Scientist: The target is the acetolactate synthase 3 regulatory subunit domain protein from Chromatiales.
Target sequence: MNHTLRMTIQKVEGAIIRLLGLIERRGFSVTGMNAHADEAAQRVEITVHVNSSGRSIETLAKQIEKLYDVHSVACLTAAEPRPVLKESVAC
Starting nanobody: QVQLVESGGGLVQAGDSLRLSCAASGRTDNIPAMAWFRQAPGKEREFVAAILLISGRTYYADSVRGRFTISKDNAKNTVNLRMNSLKSEDTAIYYCAAEDVFGRPNRNSPSSYAYWGQGTQVTVSS

This is the structural model for those sequences.
Amino acid sequence: MNHTLRMTIQKVEGAIIRLLGLIERRGFSVTGMNAHADEAAQRVEITVHVNSSGRSIETLAKQIEKLYDVHSVACLTAAEPRPVLKESVAC
Amino acid sequence: QVQLVESGGGLVQAGDSLRLSCAASGRTDNIPAMAWFRQAPGKEREFVAAILLISGRTYYADSVRGRFTISKDNAKNTVNLRMNSLKSEDTAIYYCAAEDVFGRPNRNSPSSYAYWGQGTQVTVSS
């Protein structure tokens, strides 16, 4: 199952690596990512696409929320197909 | 790009219960938290309660702790505020607010919320 994690994290040494390390250590495959540093605010806006292979994205997202470096997390799971529209579901 | 619509306000008597709902639509994948604020006549908008949409962790103002319960329904992108044991002091316009994941972090402050509903009136008579 595919998920998109959108996060704002503190722009400090090692923050991105600690985040990605947690994701991979929990068994999620990272299938894409992008990051934008806001130098004035000292924050990084990061989006990570993951494949869960049956693991709980809710558990991962809760663990990410607890990281010192992480200001906020939002999560999108691809909805079950509907013929008229594509839906987003918060995790 | 997020729209918030409140419902459930009204006139009730002291001691009654009331349930407010807030439905979010649009780009809800950028919303890590939602909150309720309220504004009584002549007062500034004050924090009532907030909920993290991933974990369900909740936060309450001291004035409502134990009486109000914030909850979420992620399938419907809605957040509810159950208000029990209402007092005349709870009379206010109640506003739903949503944080943007790329916004400023301070969940007790109105300035940290990017999206706001139009508000719903709650009036508690003695």
The structures here are computer models, and the binding outcomes are likewise estimated from the predicted interfaces, not measured.

Scientist: The first mutant carries Asp29 to Gln in CDR1 and Ile54 to Leu in CDR2, counting residues straight along the chain. How does it compare with the starting design?

Colleague: It underperforms the start in silico, so the start remains the incumbent. There, Asp29 forms a salt bridge with the target's Arg6 and lies against its Leu76, while Ile54 sits on the target's Ala61, Lys62 and Val73. The mutant's new contacts can't be read reliably. Gln is uncharged and cannot keep the salt bridge, but whether that is what hurts stays open, because Ile54 changes too.

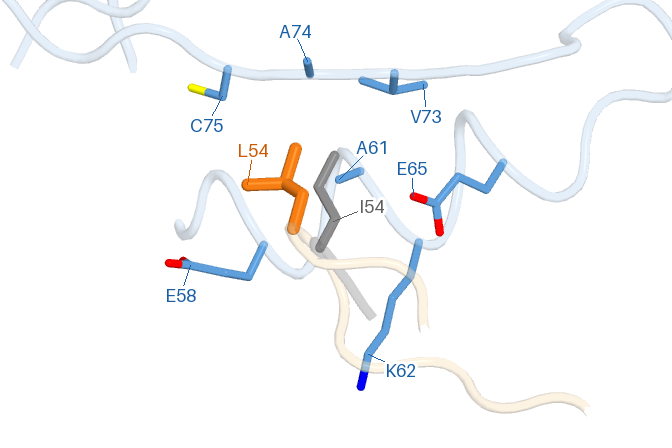
Ile54 to Leu in close-up, with the old side chain gray, the new one orange and target residues, including Ala61, Lys62 and Val73, blue. The close-ups each come from a single predicted structure, whose polar contacts are dashed; the text follows the consensus of the predictions, so the two can differ.

Scientist: Next, Asp29 to Asn, Leu52 to Phe in CDR2, and Phe102 to Pro in CDR3, all on the starting design. What happens?

Colleague: In silico, this mutant also underperforms, and nothing is carried forward. Phe102 normally rests on the target's Arg6, Met7 and Glu45, whereas Leu52 only grazes Glu65. Pro lacks the aromatic ring, so lost packing is a plausible cause. The model gives no dependable placement for the new side chains, and three substitutions together can't be separated.

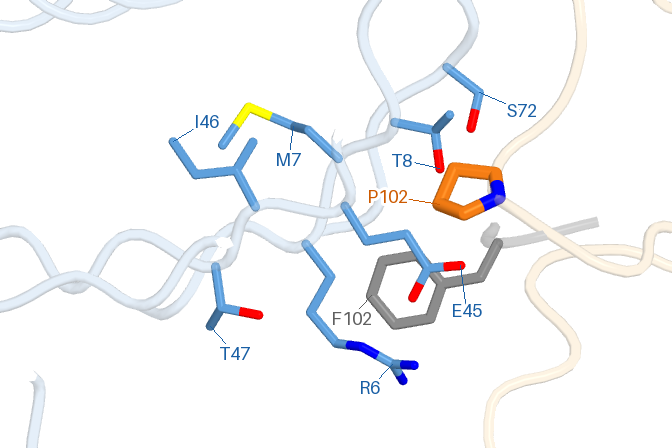
Phe102 to Pro in close-up, with target residues including Arg6, Met7 and Glu45.

Scientist: And Asn30 to Gln in CDR1 with Arg107 to Asp in CDR3?

Colleague: The incumbent outperforms it in silico and stays in place. Asn30 has only slight contact with the target's Arg6 and Ala74, and Arg107 only slight contact with His71 and Ser72. Arg107 to Asp reverses a charge, but such light contacts don't explain the result, and the mutant's own are unclear.

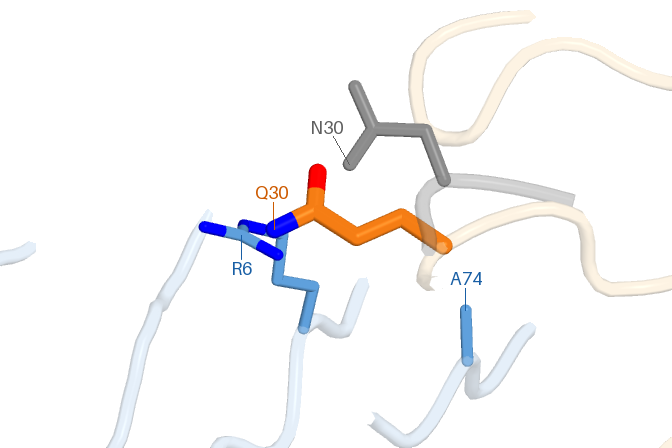
Asn30 to Gln, the variant laid onto the earlier design's pose, near target residues Arg6 and Ala74.

Scientist: Now Ile54 to Arg together with Phe102 to Lys. Does the incumbent change?

Colleague: No, the mutant underperforms in silico. Both substitutions replace a hydrophobic side chain with a positively charged one. Ile54 sits by the target's Lys62 and Phe102 by its Arg6, so like-charge repulsion may contribute. That is inferred from the old contacts, since the new ones aren't resolved with confidence.

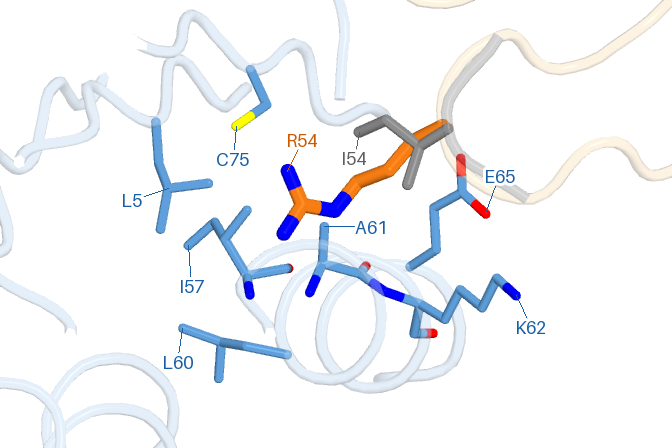
Ile54 to Arg, the variant laid onto the earlier design's pose, with target residues including Ala61, Lys62 and Glu65.

Scientist: What about Asn30 to Ser, Pro32 to Ala in CDR1, and Val101 to Ile in CDR3?

Colleague: This one underperforms as well, so the starting design is still the incumbent. Pro32 lies against the target's Ser72. Val101 nestles among Arg6, Met7, Ser72, Val73 and Ala74, and its backbone hydrogen-bonds to Thr8 and Ser72. All three changes are modest in size, and without a trustworthy pose the contacts don't say which one matters.

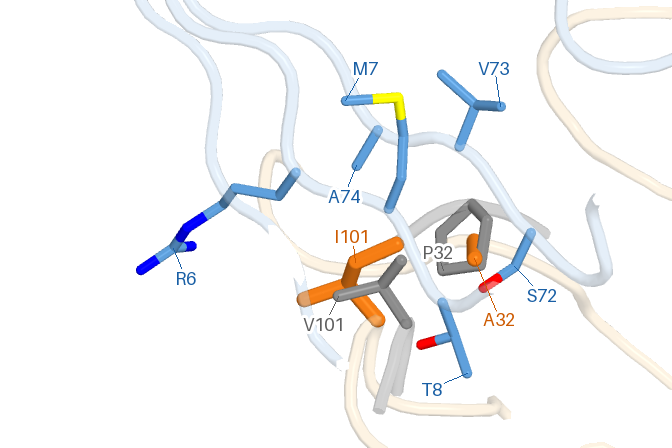
Val101 to Ile and Pro32 to Ala in close-up, with target residues including Met7, Ser72 and Ala74.

Scientist: Then Pro32 to Leu, Leu52 to His and Val101 to Gly?

Colleague: Again the prediction favors the incumbent, which is kept. Gly has no side chain to fill the space Val101 occupies against the target's Arg6, Met7, Ser72, Val73 and Ala74, so lost packing is a reasonable inference. Pro32 and Leu52 change as well, though, and the new arrangement is uncertain.

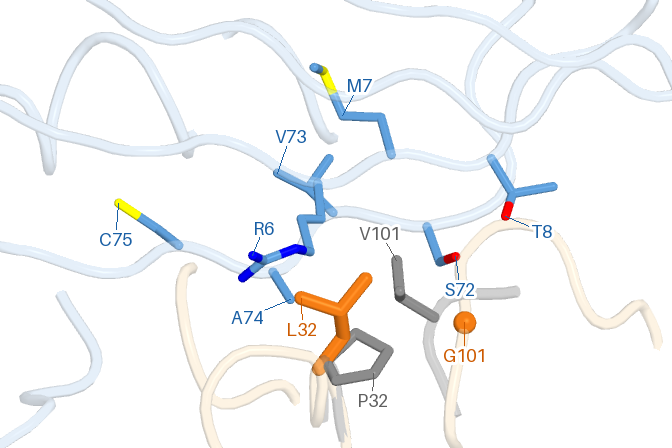
Val101 to Gly and Pro32 to Leu, the variant laid onto the earlier design's pose, with target residues including Met7, Ser72 and Val73.

Scientist: Pro32 to Val and Ile54 to Leu come next, still on the starting design. Where does that mutant land?

Colleague: It outperforms the start in silico and becomes the incumbent, with Val32 and Leu54 carried forward. Pro32 touches the target's Ser72, while Val32 reaches both Ser72 and Ala74. Leu54 keeps Ala61 and Lys62 but trades Val73 for Glu65. Elsewhere, Glu99 gains a hydrogen bond to His71, and so does the backbone of Arg104. The wider hydrophobic contact at Val32 may help, though the pair isn't separated.

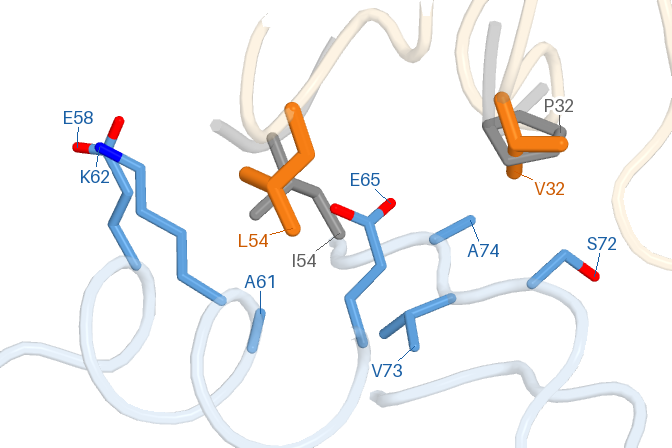
Ile54 to Leu and Pro32 to Val in close-up, with target residues including Ala61, Lys62, Ser72 and Ala74.

Scientist: On that new incumbent, try Asp29 to Gln again, now with Pro105 to Asp in CDR3.

Colleague: This mutant outperforms the incumbent and replaces it, so Gln29 and Asp105 are kept. Asp29 no longer shows its salt bridge in the incumbent's model, and Gln29 simply keeps the contact with the target's Leu76. Asp105 gives up Pro105's packing on Arg43 and His71, but its backbone hydrogen-bonds to Arg43. Arg107 gains a hydrogen bond to Ser72, while the backbones of Val101, Phe102 and Arg104 each lose one. On balance, the contacts don't explain the gain.

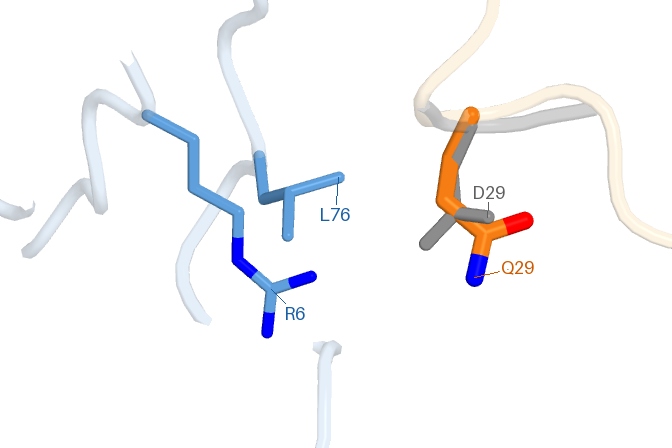
Asp29 to Gln in close-up, with target residues Arg6 and Leu76.

Scientist: Now three CDR3 substitutions: Glu99 to Gln, Arg104 to Asp, and Asp105 back to Pro.

Colleague: The result outperforms the incumbent in silico, and all three are carried forward. Pro105 again lies against the target's Arg43 and His71, which may help. The rest looks like loss: Glu99's hydrogen bond to His71 and Arg104's salt bridge with Asp38 both go, leaving Gln99 without steady contact and Asp104 just brushing Arg43. Leu52's packing on Glu65 and Gly103's backbone bond to Arg43 also disappear. Much of the improvement is therefore unexplained.

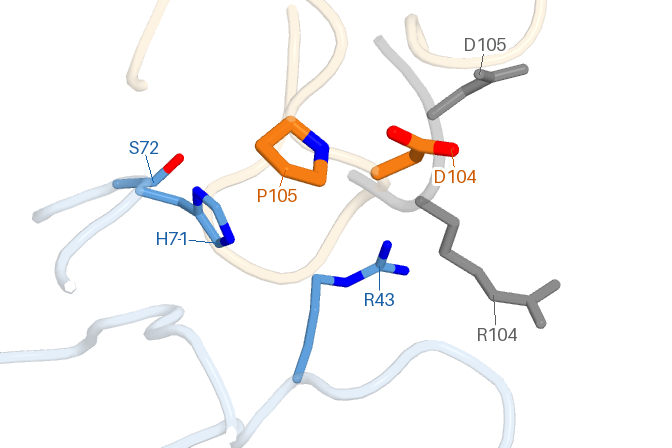
Asp105 to Pro and Arg104 to Asp, the old binder laid onto the new pose, with target residues Arg43, His71 and Ser72.

Scientist: Back to CDR2, with Leu52 to Ala and Leu54 to Gln. How does this pair do?

Colleague: It underperforms by a wide margin in silico, and the incumbent stands. Leu54 covers the target's Ala61, Lys62 and Glu65, while Leu52 has little contact with Glu65. Swapping a hydrophobic side chain for polar Gln at 54 probably weakens that packing, but the mutant's pose is unreliable and Leu52 shrinks at the same time.

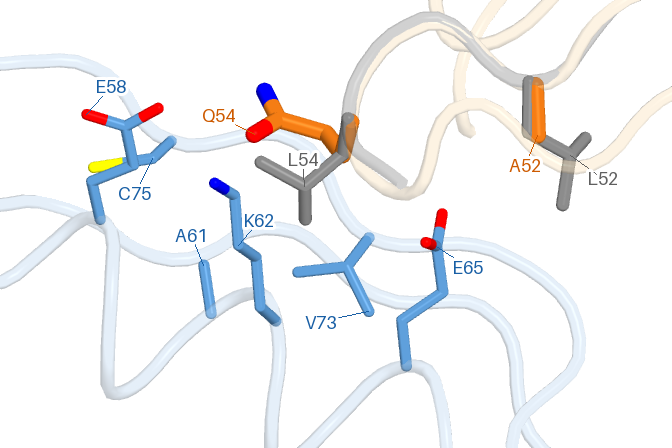
Leu54 to Gln and Leu52 to Ala, the variant laid onto the earlier design's pose, with target residues including Ala61, Lys62 and Glu65.

Scientist: And Val32 to Ser with Pro105 to Ala?

Colleague: That is far worse in silico, so neither is kept. Ser32 has only faint contact with the target's Ser72, Val73 and Ala74, and Ala105 holds His71 but loses Arg43. Leu54 shifts too, giving up Lys62 and Glu65 for Cys75, while Ser55 moves against Lys62. Smaller side chains at 32 and 105 likely leave less packing, though their shares can't be divided.

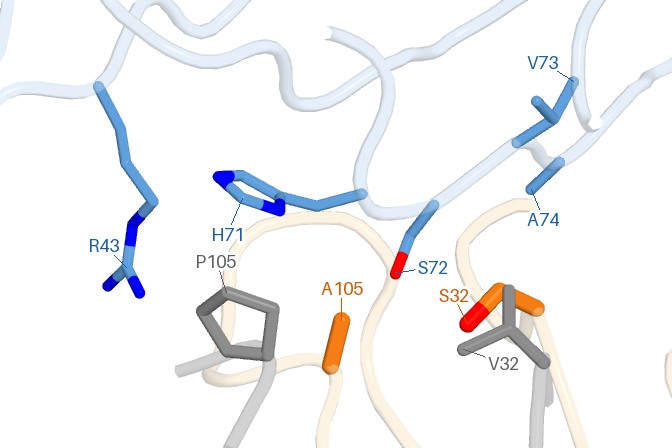
Pro105 to Ala and Val32 to Ser in close-up, with target residues including Arg43, His71, Ser72 and Ala74.

Scientist: What do Ser55 to Arg in CDR2 and Phe102 to Tyr do?

Colleague: Together they underperform heavily in silico, leaving the incumbent unchanged. Ser55 hydrogen-bonds to the target's Glu65, and Phe102 rests on Arg6, Met7 and Glu45. Arg should attract Glu65, and Tyr keeps an aromatic ring, so simple chemistry doesn't account for so large a drop. The new contacts are too uncertain to help.

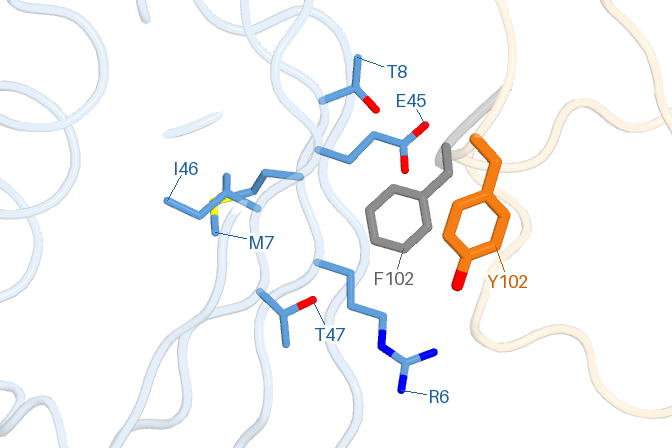
Phe102 to Tyr, the variant laid onto the earlier design's pose, with target residues including Arg6, Met7 and Glu45.

Scientist: Next, Leu54 back to Ile, with Val101 to Tyr.

Colleague: The predicted loss is large, and Leu54 and Val101 stay. Val101 already touches five target residues, Arg6, Met7, Ser72, Val73 and Ala74, and its backbone bonds to Thr8. Tyr is much bulkier and may not fit there. That remains tentative, as the pose is unclear and Leu54 changes too.

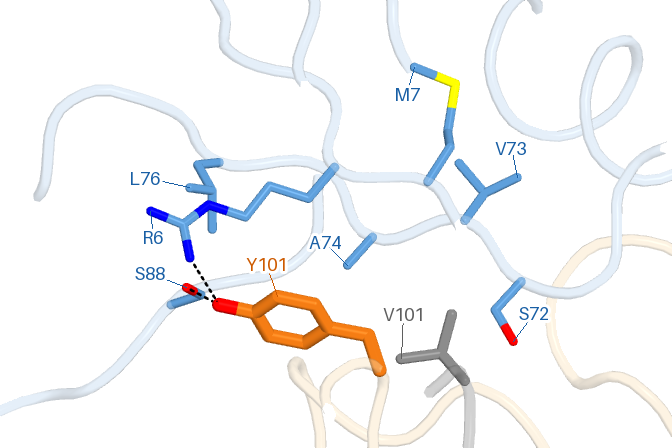
Val101 to Tyr in close-up, with target residues including Arg6, Met7, Ser72 and Val73.

Scientist: Then Gln29 to Val, Asn30 to Thr and Pro105 to Ser?

Colleague: This mutant falls far short of the incumbent in silico, which therefore remains. Val29 still meets the target's Leu76, and Thr30 loses only a slight touch on that residue. Ser105 keeps His71 but drops Arg43, just as Ala105 does. Losing that packing may matter, though three substitutions arrive together.

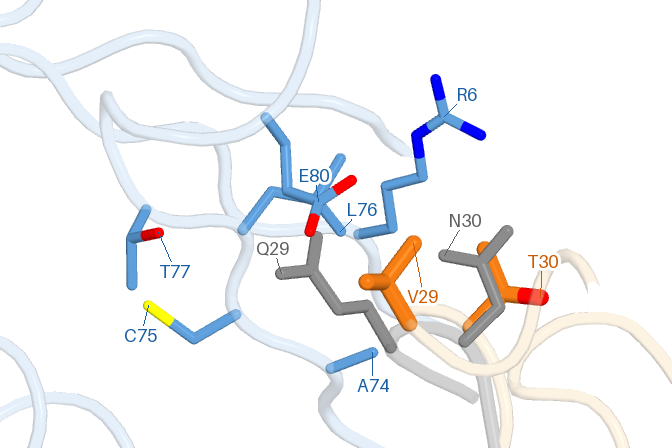
Gln29 to Val and Asn30 to Thr in close-up, with target residues including Arg6, Ala74 and Leu76.

Scientist: How about Ser55 to Lys, Asp104 to Glu and Pro105 to Tyr?

Colleague: It too underperforms by a large margin in silico, and nothing is adopted. Lys55 could attract the target's Glu65, and Glu104 keeps the negative charge near Arg43, so charge offers no obvious reason. Tyr105 is much larger than the Pro that lies on Arg43 and His71, and its bulk may disturb the fit. No firm pose confirms this.

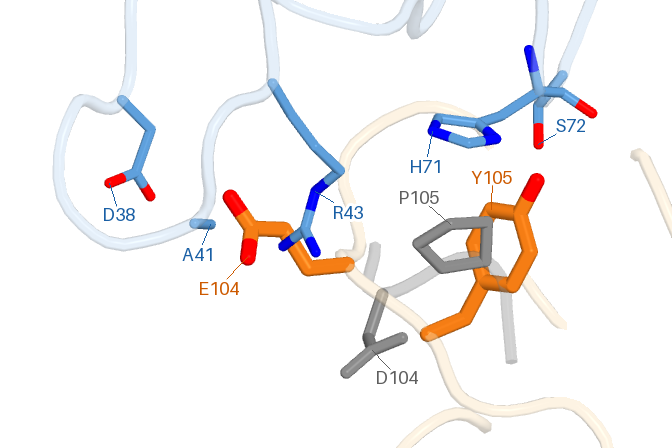
Pro105 to Tyr and Asp104 to Glu, the variant laid onto the earlier design's pose, with target residues including Arg43 and His71.

Scientist: And Leu52 to Glu, Leu54 to Asp and Ser55 to Leu?

Colleague: The incumbent outperforms this one by far in silico and is retained. Glu52 and Asp54 bring negative charge to a patch containing the target's Glu65, so repulsion is a fair inference. Leu55 also cannot make Ser55's side-chain hydrogen bond to Glu65. The separate effects are unknown, and the modelled contacts are unreliable.

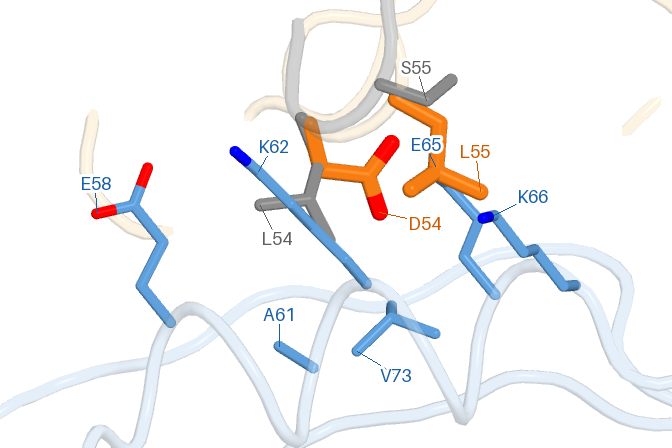
Leu54 to Asp and Ser55 to Leu, the variant laid onto the earlier design's pose, with target residues including Ala61, Lys62 and Glu65.

Scientist: Which design is best overall, then?

Colleague: The mutant that restores Pro105 is the best, and it is predicted to be far better than the start. It differs by Asp29 to Gln, Pro32 to Val, Ile54 to Leu, Glu99 to Gln and Arg104 to Asp. Its modelled interface earns only moderate confidence.
Final design: QVQLVESGGGLVQAGDSLRLSCAASGRTQNIVAMAWFRQAPGKEREFVAAILLLSGRTYYADSVRGRFTISKDNAKNTVNLRMNSLKSEDTAIYYCAAQDVFGDPNRNSPSSYAYWGQGTQVTVSS

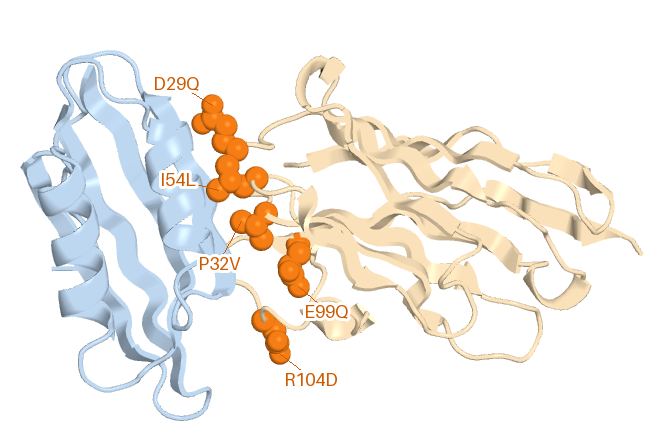
The whole final complex, with the target pale blue, the binder pale orange and the side chains that differ from the start shown as orange spheres.

Scientist: What does this target want from a binder?

Colleague: The predictions favor a compact hydrophobic side chain at 101, against the target's Arg6, Met7, Ser72, Val73 and Ala74. Ile, Gly and Tyr there all sit in losing mutants. At 102 they favor Phe, on Arg6, Met7 and Glu45; Pro, Lys and Tyr all appear in losing combinations.

Scientist: And the other two loops?

Colleague: Position 54 favors a hydrophobic residue over Ala61, Lys62 and Glu65. Leu is in the best design, but it also appears in a losing mutant, so its edge over Ile is unproven. Arg, Gln and Asp are best avoided there. Ser55 suits Glu65 through its hydrogen bond, and Arg, Lys and Leu don't improve on it in the combinations tried. At 32, Val is favored beside Ser72 and Ala74, while 29 tolerates uncharged Gln near Leu76.

Scientist: What about the rest of CDR3?

Colleague: Pro105 fits against Arg43 and His71. Asp105 appears in one improved mutant, but returning to Pro accompanies a further gain, and Ala, Ser and Tyr all accompany large losses. Arg107 is worth keeping for its hydrogen bonds to Ser72 and the backbone of His71. Since every mutant combines substitutions, these are preferences for whole combinations, not proven effects of single residues.